Designing a minibinder against aminodeoxychorismate synthase, subunit II

The target was subunit II of a bacterial aminodeoxychorismate synthase.

Target sequence: MVIIVDNYDSFTYNLVQQIGAFGEKMEVFRNDKISLDKIEKETPSHIIISPGPCTPKEAGISNDIIRYFSGKIPILGVCLGHQCIAYTYGADIIRARRLMHGKTSMIIHDGKTIYKGLSNPFMATRYHSLIVKEDSLPDCFEITARADNDEIMGIRHKVHLLEGVQFHPESFLTEEGPKLLKNFLML

Starting binder sequence: DKKLERLFKKLYRLLKKHVKNIKDEEDRKHIEYALKAYEKNGMKATYQQLVEFFEIVAEELGEALEDEEVKEEIESLFQQIVKEYEKIKAQ

The two are predicted to dock like this:
Amino acid sequence: MVIIVDNYDSFTYNLVQQIGAFGEKMEVFRNDKISLDKIEKETPSHIIISPGPCTPKEAGISNDIIRYFSGKIPILGVCLGHQCIAYTYGADIIRARRLMHGKTSMIIHDGKTIYKGLSNPFMATRYHSLIVKEDSLPDCFEITARADNDEIMGIRHKVHLLEGVQFHPESFLTEEGPKLLKNFLML
Amino acid sequence: DKKLERLFKKLYRLLKKHVKNIKDEEDRKHIEYALKAYEKNGMKATYQQLVEFFEIVAEELGEALEDEEVKEEIESLFQQIVKEYEKIKAQ
């Protein structure tokens, strides 16, 4: 069973639809409508932290979920969720050089874990004004993907099954997104 | 429902017509790649996914062309899509 933590994003249900298409049982909770105890009792196989409008500071329980369940349950953070993962481990979240209001980019990646078998590069949708500051990323993370060889588009914890993607795998224009999500669910 | 699907096809044809006029080769290839995704999988996409797709691709194409008449035509057709989609959501 997959838990999706919804950071009040209008596109969270694209994630739900895609995960449901794989035949996975899931529950969706808003970031202010679930507790760590509830999640632990549900014994989920995977946790996904959704996109959302604000900064990691306003992401409700999402940061606590990352702190508590890292190393216990596989976690994928999407856009805001990716930023929450980095933020929780002490990275700085700063303004991107360019605002990405519904733009696409080619994503170059390392071909491992969630990226296994994906085209390299592949096209993905980006909806963000904030990015992880590269030189603030703790040594426990590796950079797994980039756009235009400049901006971080993916991170992975070196030990825990904990990954973030800045782009939107749930977007129609992210053609490799279903494979990425399926790979995550196999971890 | 059927009206929204016809509007999607109409906007696709308009974008496809004008992508050829993008002078920058990288911009043209980028938008052509996006239009190919619609050709391949558009029948399987949800209405929300298609609204998102057309919002993104129409804006990227409009920026790449810098043709105000084409931009206005694209915007008008996209507004019809949004209006029809909001009608379906309200039901």

Every structure and binding outcome here was computed, and none was measured.

1. The first candidate put three positively charged residues into the binder: Y33K and A37K in helix 2, and E84R in helix 4. The starting design, which served as the first template, had no reliable docked position, so the old residues had no known partners. Following these substitutions, the target was predicted to be bound about as well as by the template. The model could not place this candidate with confidence either, leaving no contacts to interpret, and the starting design was kept.

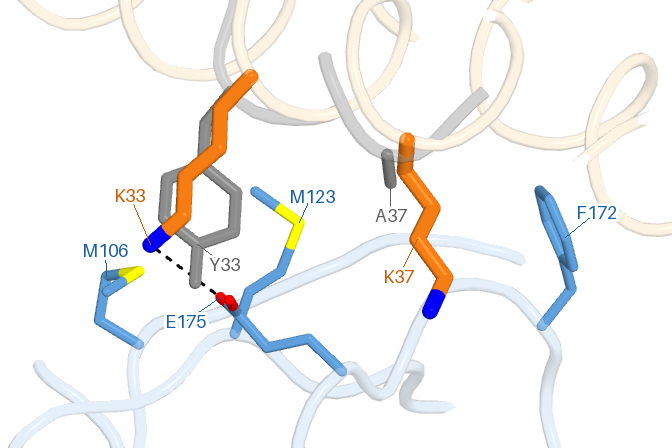
Y33K and A37K near target M106, M123, F172 and E175, with old side chains in gray, new ones in orange and target residues in blue. Throughout, dashed lines are the polar contacts of just the one model drawn; only those that persist from model to model count as bonds in the text.

2. I56M exchanged a branched hydrophobic side chain in the binder's helix 3 for a longer, more flexible one. What the isoleucine touched in the template was uncertain. Following I56M, the binder was expected to hold the target less tightly. Its placement remained unresolved, so contacts could not explain the loss, and the substitution was dropped.

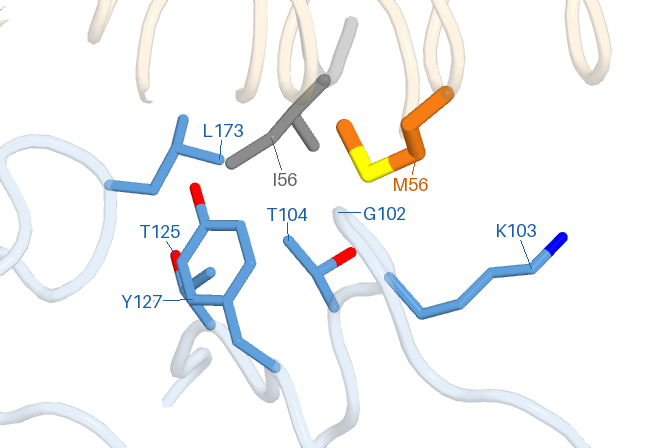
I56M with target G102, K103, T104, T125, Y127 and L173.

3. I56H replaced the same isoleucine, still without known partners, with a polar ring. This was likely a setback for binding. Again no trustworthy docking emerged. With methionine and histidine both faring worse, the compact, branched shape of isoleucine may have mattered, though there was no interface to check that idea against. The template kept I56.

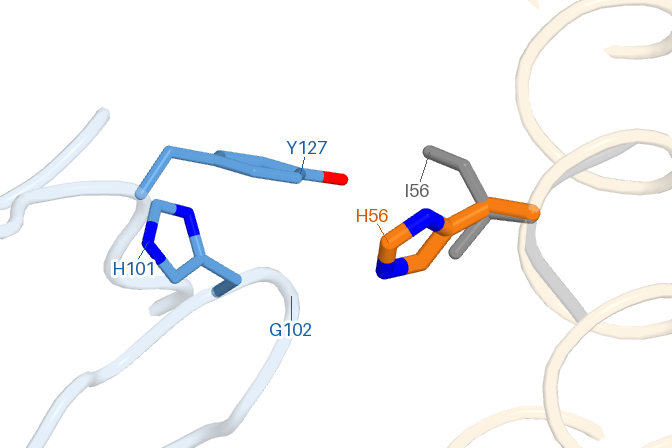
I56H with target H101, G102 and Y127, the old binder laid onto the new pose.

4. A37I enlarged a small side chain in the binder's helix 2, one with no contacts that could be assigned. With A37I, the candidate likely ranked far above the template as a binder. It now docked in a well-defined way, with I37 resting against target F172, L173 and E175. Isoleucine probably reached a hydrophobic patch that alanine was too short to cover, and its nonpolar character may explain why the candidate with lysine here had shown no such gain. This became the new template.

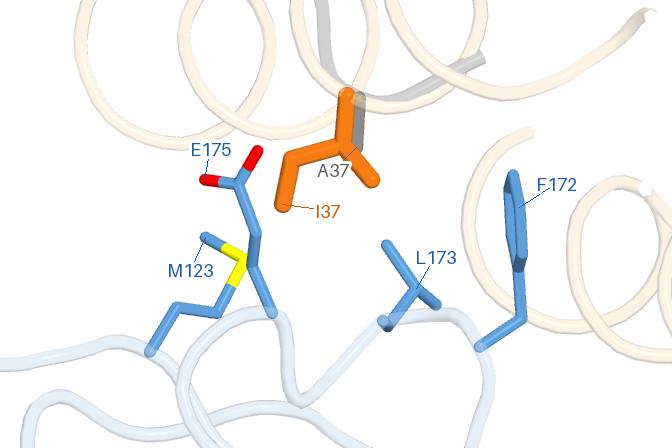
A37I with target M123, F172, L173 and E175.

5. Y33M, I37L and I56M changed three interface residues together. In helix 2, Y33 had leaned on target M123 and I37 on target F172, L173 and E175, while I56 in helix 3 had met target G102 and L173. Following these substitutions, the target was predicted to be bound far worse than by the template. The defined docking disappeared even though all three new residues were hydrophobic, suggesting that side-chain shape mattered too. I56M had been unfavorable alone, but the blame here could not be divided. None was kept.

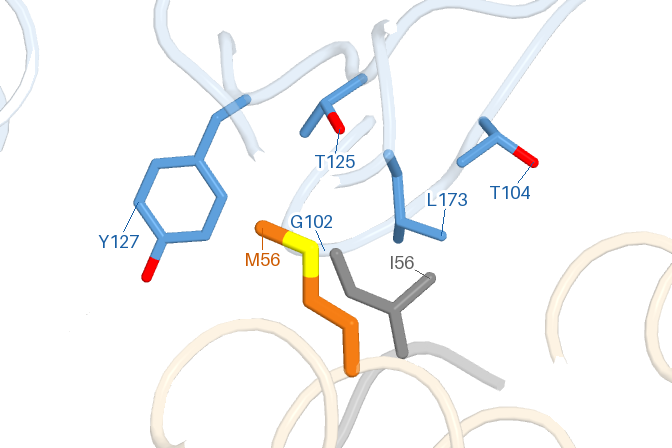
I56M with target G102, T104, T125, Y127 and L173.

6. Q49H, I56Y and E60R all fell along the binder's helix 3. Q49 had lain against target F172 and I56 against target G102 and L173, while E60 had hydrogen-bonded to both the backbone and side chain of target T104. Following the three changes, the binder was expected to grip much less tightly. It could no longer be placed reliably. Tyrosine may have been too bulky, and arginine could not accept hydrogen bonds as glutamate had, but no substitution was tested separately. The template stood.

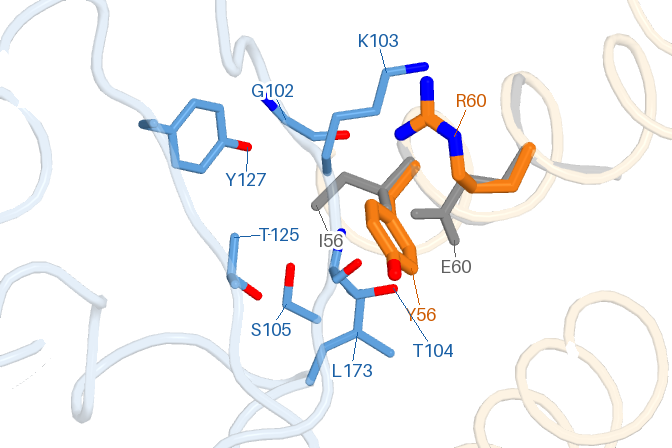
I56Y and E60R with target G102, K103, T104, S105, T125, Y127 and L173, the candidate laid onto the earlier design's pose.

7. E69K reversed a charge in the binder's helix 4, where the glutamate had made no lasting contact with the target. For binding, it was likely a wash. The lysine found no regular partner either, so the position was probably too far from the interface for its charge to count. It was not carried forward.

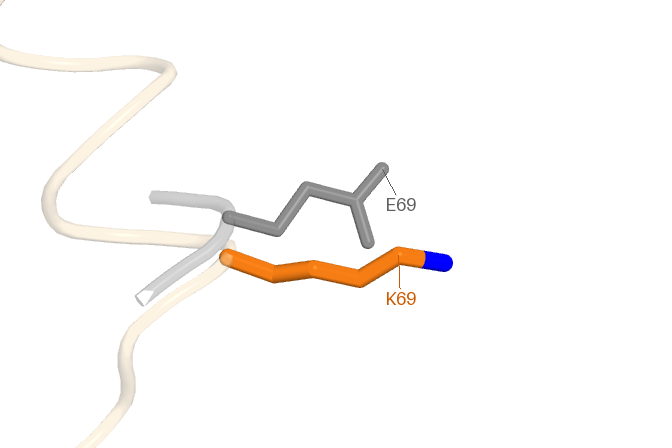
E69K, with no target residue close enough to be drawn.

8. E5Q, Y33V and E59D altered binder helices 1, 2 and 3, respectively. E5 had no consistent partner, Y33 had rested on target M123, and E59 had only grazed target K103. With these substitutions, the candidate likely outranked the template as a binder. Q5 stayed out of the interface, V33 kept the contact with target M123, and D59 formed a salt bridge with target K103. The shorter acid may have placed its charge better, and valine evidently sufficed to reach the methionine, but no single change could be credited. All three entered the template.

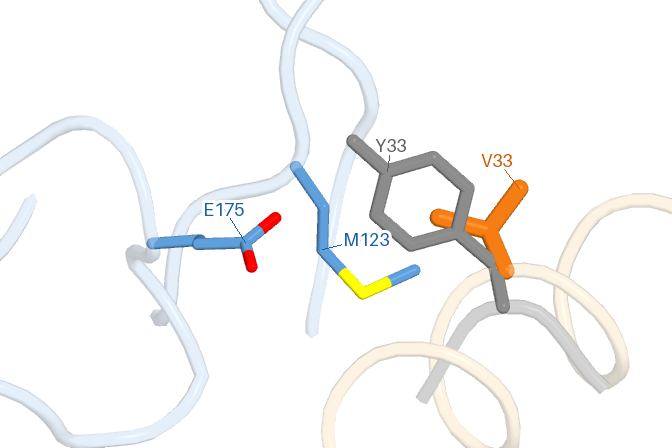
Y33V with target M123 and E175.

9. Q49N shortened by one carbon a helix 3 amide that had touched target F172. Following Q49N, the target was predicted to be bound about as well as by the template. Asparagine still reached the same ring, suggesting that this contact tolerated a small change in length. The template retained Q49.

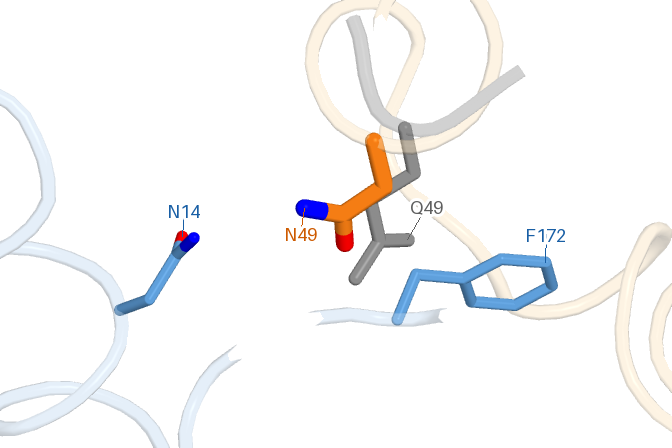
Q49N with target N14 and F172.

10. This candidate combined L11Q in helix 1, N41H in helix 2 and K83E in helix 4. Of the old binder residues, only N41 had consistently engaged the target, touching its F172 and hydrogen-bonding to its E175. Following the substitutions, the binder was expected to hold on about as tightly as the template. H41 preserved both interactions and also lay against target E175, while Q11 and E83 remained outside the interface. The added contact may have been worth little, or the other changes may have offset it. The template was unchanged.

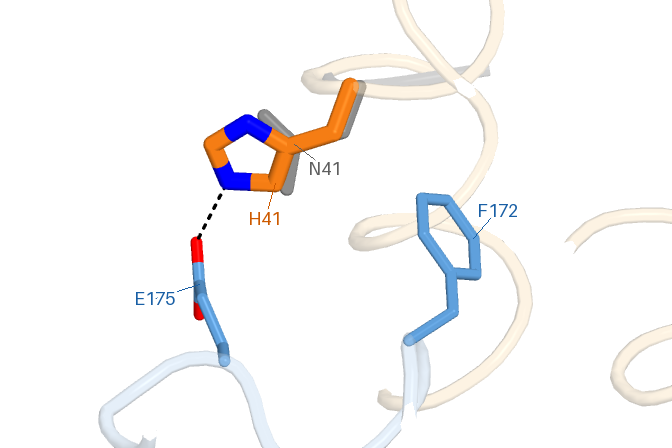
N41H with target F172 and E175.

11. N41H came next with A64V in helix 3 and F78A in helix 4. The template's N41 had contacted target F172 and E175, whereas its A64 and F78 had no persistent target partners. This combination was likely an improvement in binding. H41 again sat against both target residues and hydrogen-bonded to the glutamate, and neither V64 nor A78 joined the interface. Since histidine had made the same contacts in candidate 10, they did not explain the difference. The accompanying substitutions may have acted through the binder's own fold. All three were carried forward.

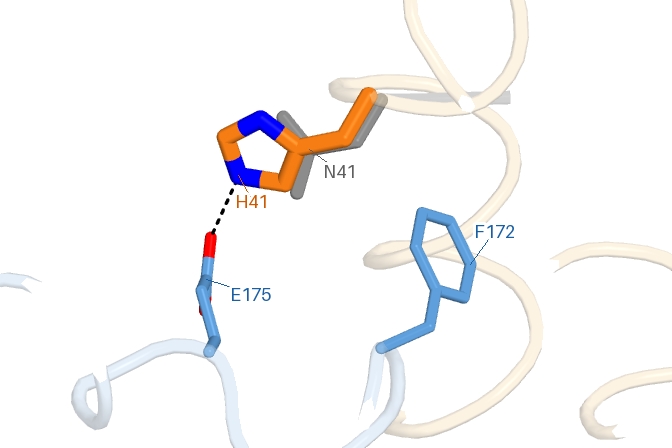
N41H beside target F172 and E175.

12. E52L put a hydrophobic side chain in place of a helix 3 glutamate that had hydrogen-bonded to target Y127 and S171 and rested against that tyrosine. With E52L, the candidate likely ranked below the template as a binder. L52 touched target F11 instead, and binder L50 gained a contact with target F172. The new nonpolar contacts apparently did not repay the loss of the hydrogen bonds, which a leucine side chain cannot make. E52 stayed.

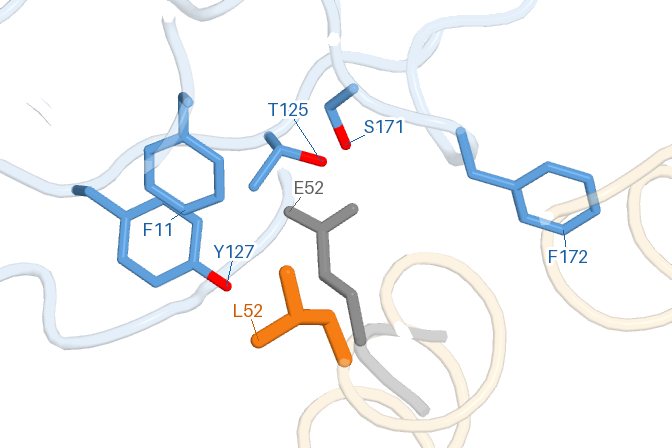
E52L with target F11, T125, Y127, S171 and F172.

13. H30I replaced a helix 2 histidine that had hydrogen-bonded to target T104 and lain across target strand residues T104, S105, M106 and M123. Following H30I, the target was predicted to be bound far worse than by the template. Isoleucine merely brushed target T104 and M123, the hydrogen bond was gone, and binder E52 no longer rested against target Y127. The flat, polar ring had probably helped seat the binder, so its loss was felt in the neighboring helix too. The substitution was discarded.

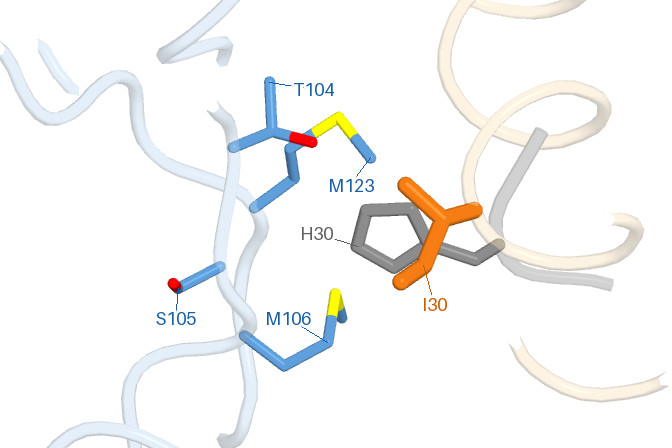
H30I with target T104, S105, M106 and M123.

14. F53N swapped an aromatic ring in the binder's helix 3 for a small amide. The phenylalanine had nestled against target F172 and L173. Following F53N, the binder was expected to hold the target far less tightly. No dependable docking remained, plausibly because asparagine was too small and polar to cover this hydrophobic part of the target loop. The template kept F53.

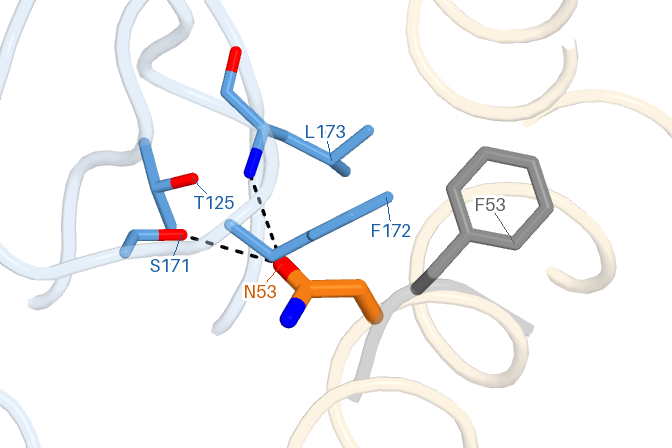
F53N with target T125, S171, F172 and L173.

15. H30L placed leucine at the binder position where histidine had spanned target T104, S105, M106 and M123 and hydrogen-bonded to the threonine. It was likely a large setback for binding. Leucine contacted both target methionines, and binder E60 now pressed against target T104, but the histidine's hydrogen bond was lost, as was the packing of binder E52 against target Y127. Leucine made fuller contact than isoleucine had and still fared badly, suggesting that hydrophobic contact could not stand in for histidine's shape and polarity. H30 was retained.

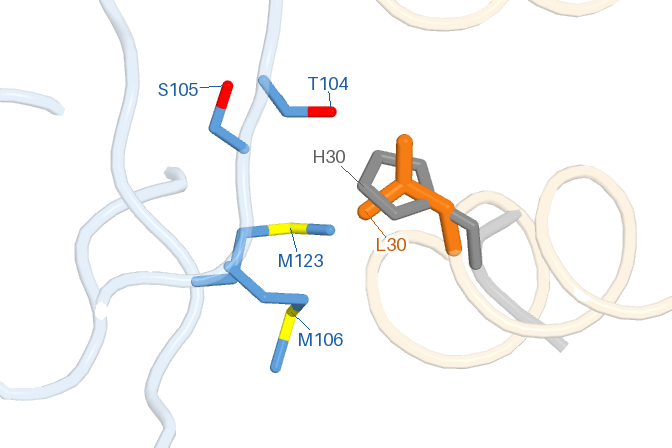
H30L with target T104, S105, M106 and M123.

The best design overall was candidate 11, carrying E5Q, Y33V, A37I, N41H, E59D, A64V and F78A. It had a confidently modelled interface and was predicted to bind far better than the starting design.

Final binder sequence: DKKLQRLFKKLYRLLKKHVKNIKDEEDRKHIEVALKIYEKHGMKATYQQLVEFFEIVADELGEVLEDEEVKEEIESLAQQIVKEYEKIKAQ

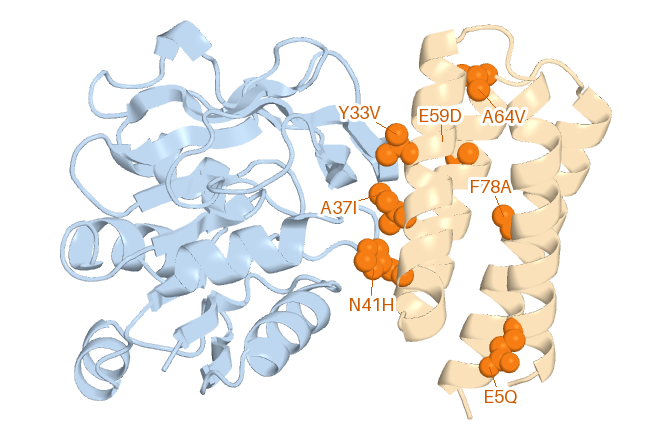
The whole final complex, with the target in pale blue, the binder in pale orange and side chains that differ from the start as orange spheres.

Against this target, the predictions favored a well-fitted hydrophobic center on binder helices 2 and 3. Binder I37 and F53 covered target F172 and L173, and binder I56 met target G102 and L173. The clearest evidence supported isoleucine at 37 and phenylalanine at 53. Around them, binder V33 and A34 rested on target M123, while binder H41, A45 and Q49 lined target F172, with either amide serving at 49.

The predictions also favored specific polar partners around that center: histidine at binder position 30 for target T104, and glutamate at 52 for target Y127 and S171. Other pairings appeared in the final model but were never tested alone. Binder E60 hydrogen-bonded to target T104, binder D59 and E63 paired with target K103, and E63 also reached target R98. Binder K40 and H41 engaged target E175.

The changes to avoid, by these predictions, were aliphatic replacements for binder H30 or E52, a small polar residue at 53, and substitutions at 56, where every candidate that gave up isoleucine fared worse. Reversing a charge away from the interface, at binder position 69, made little predicted difference.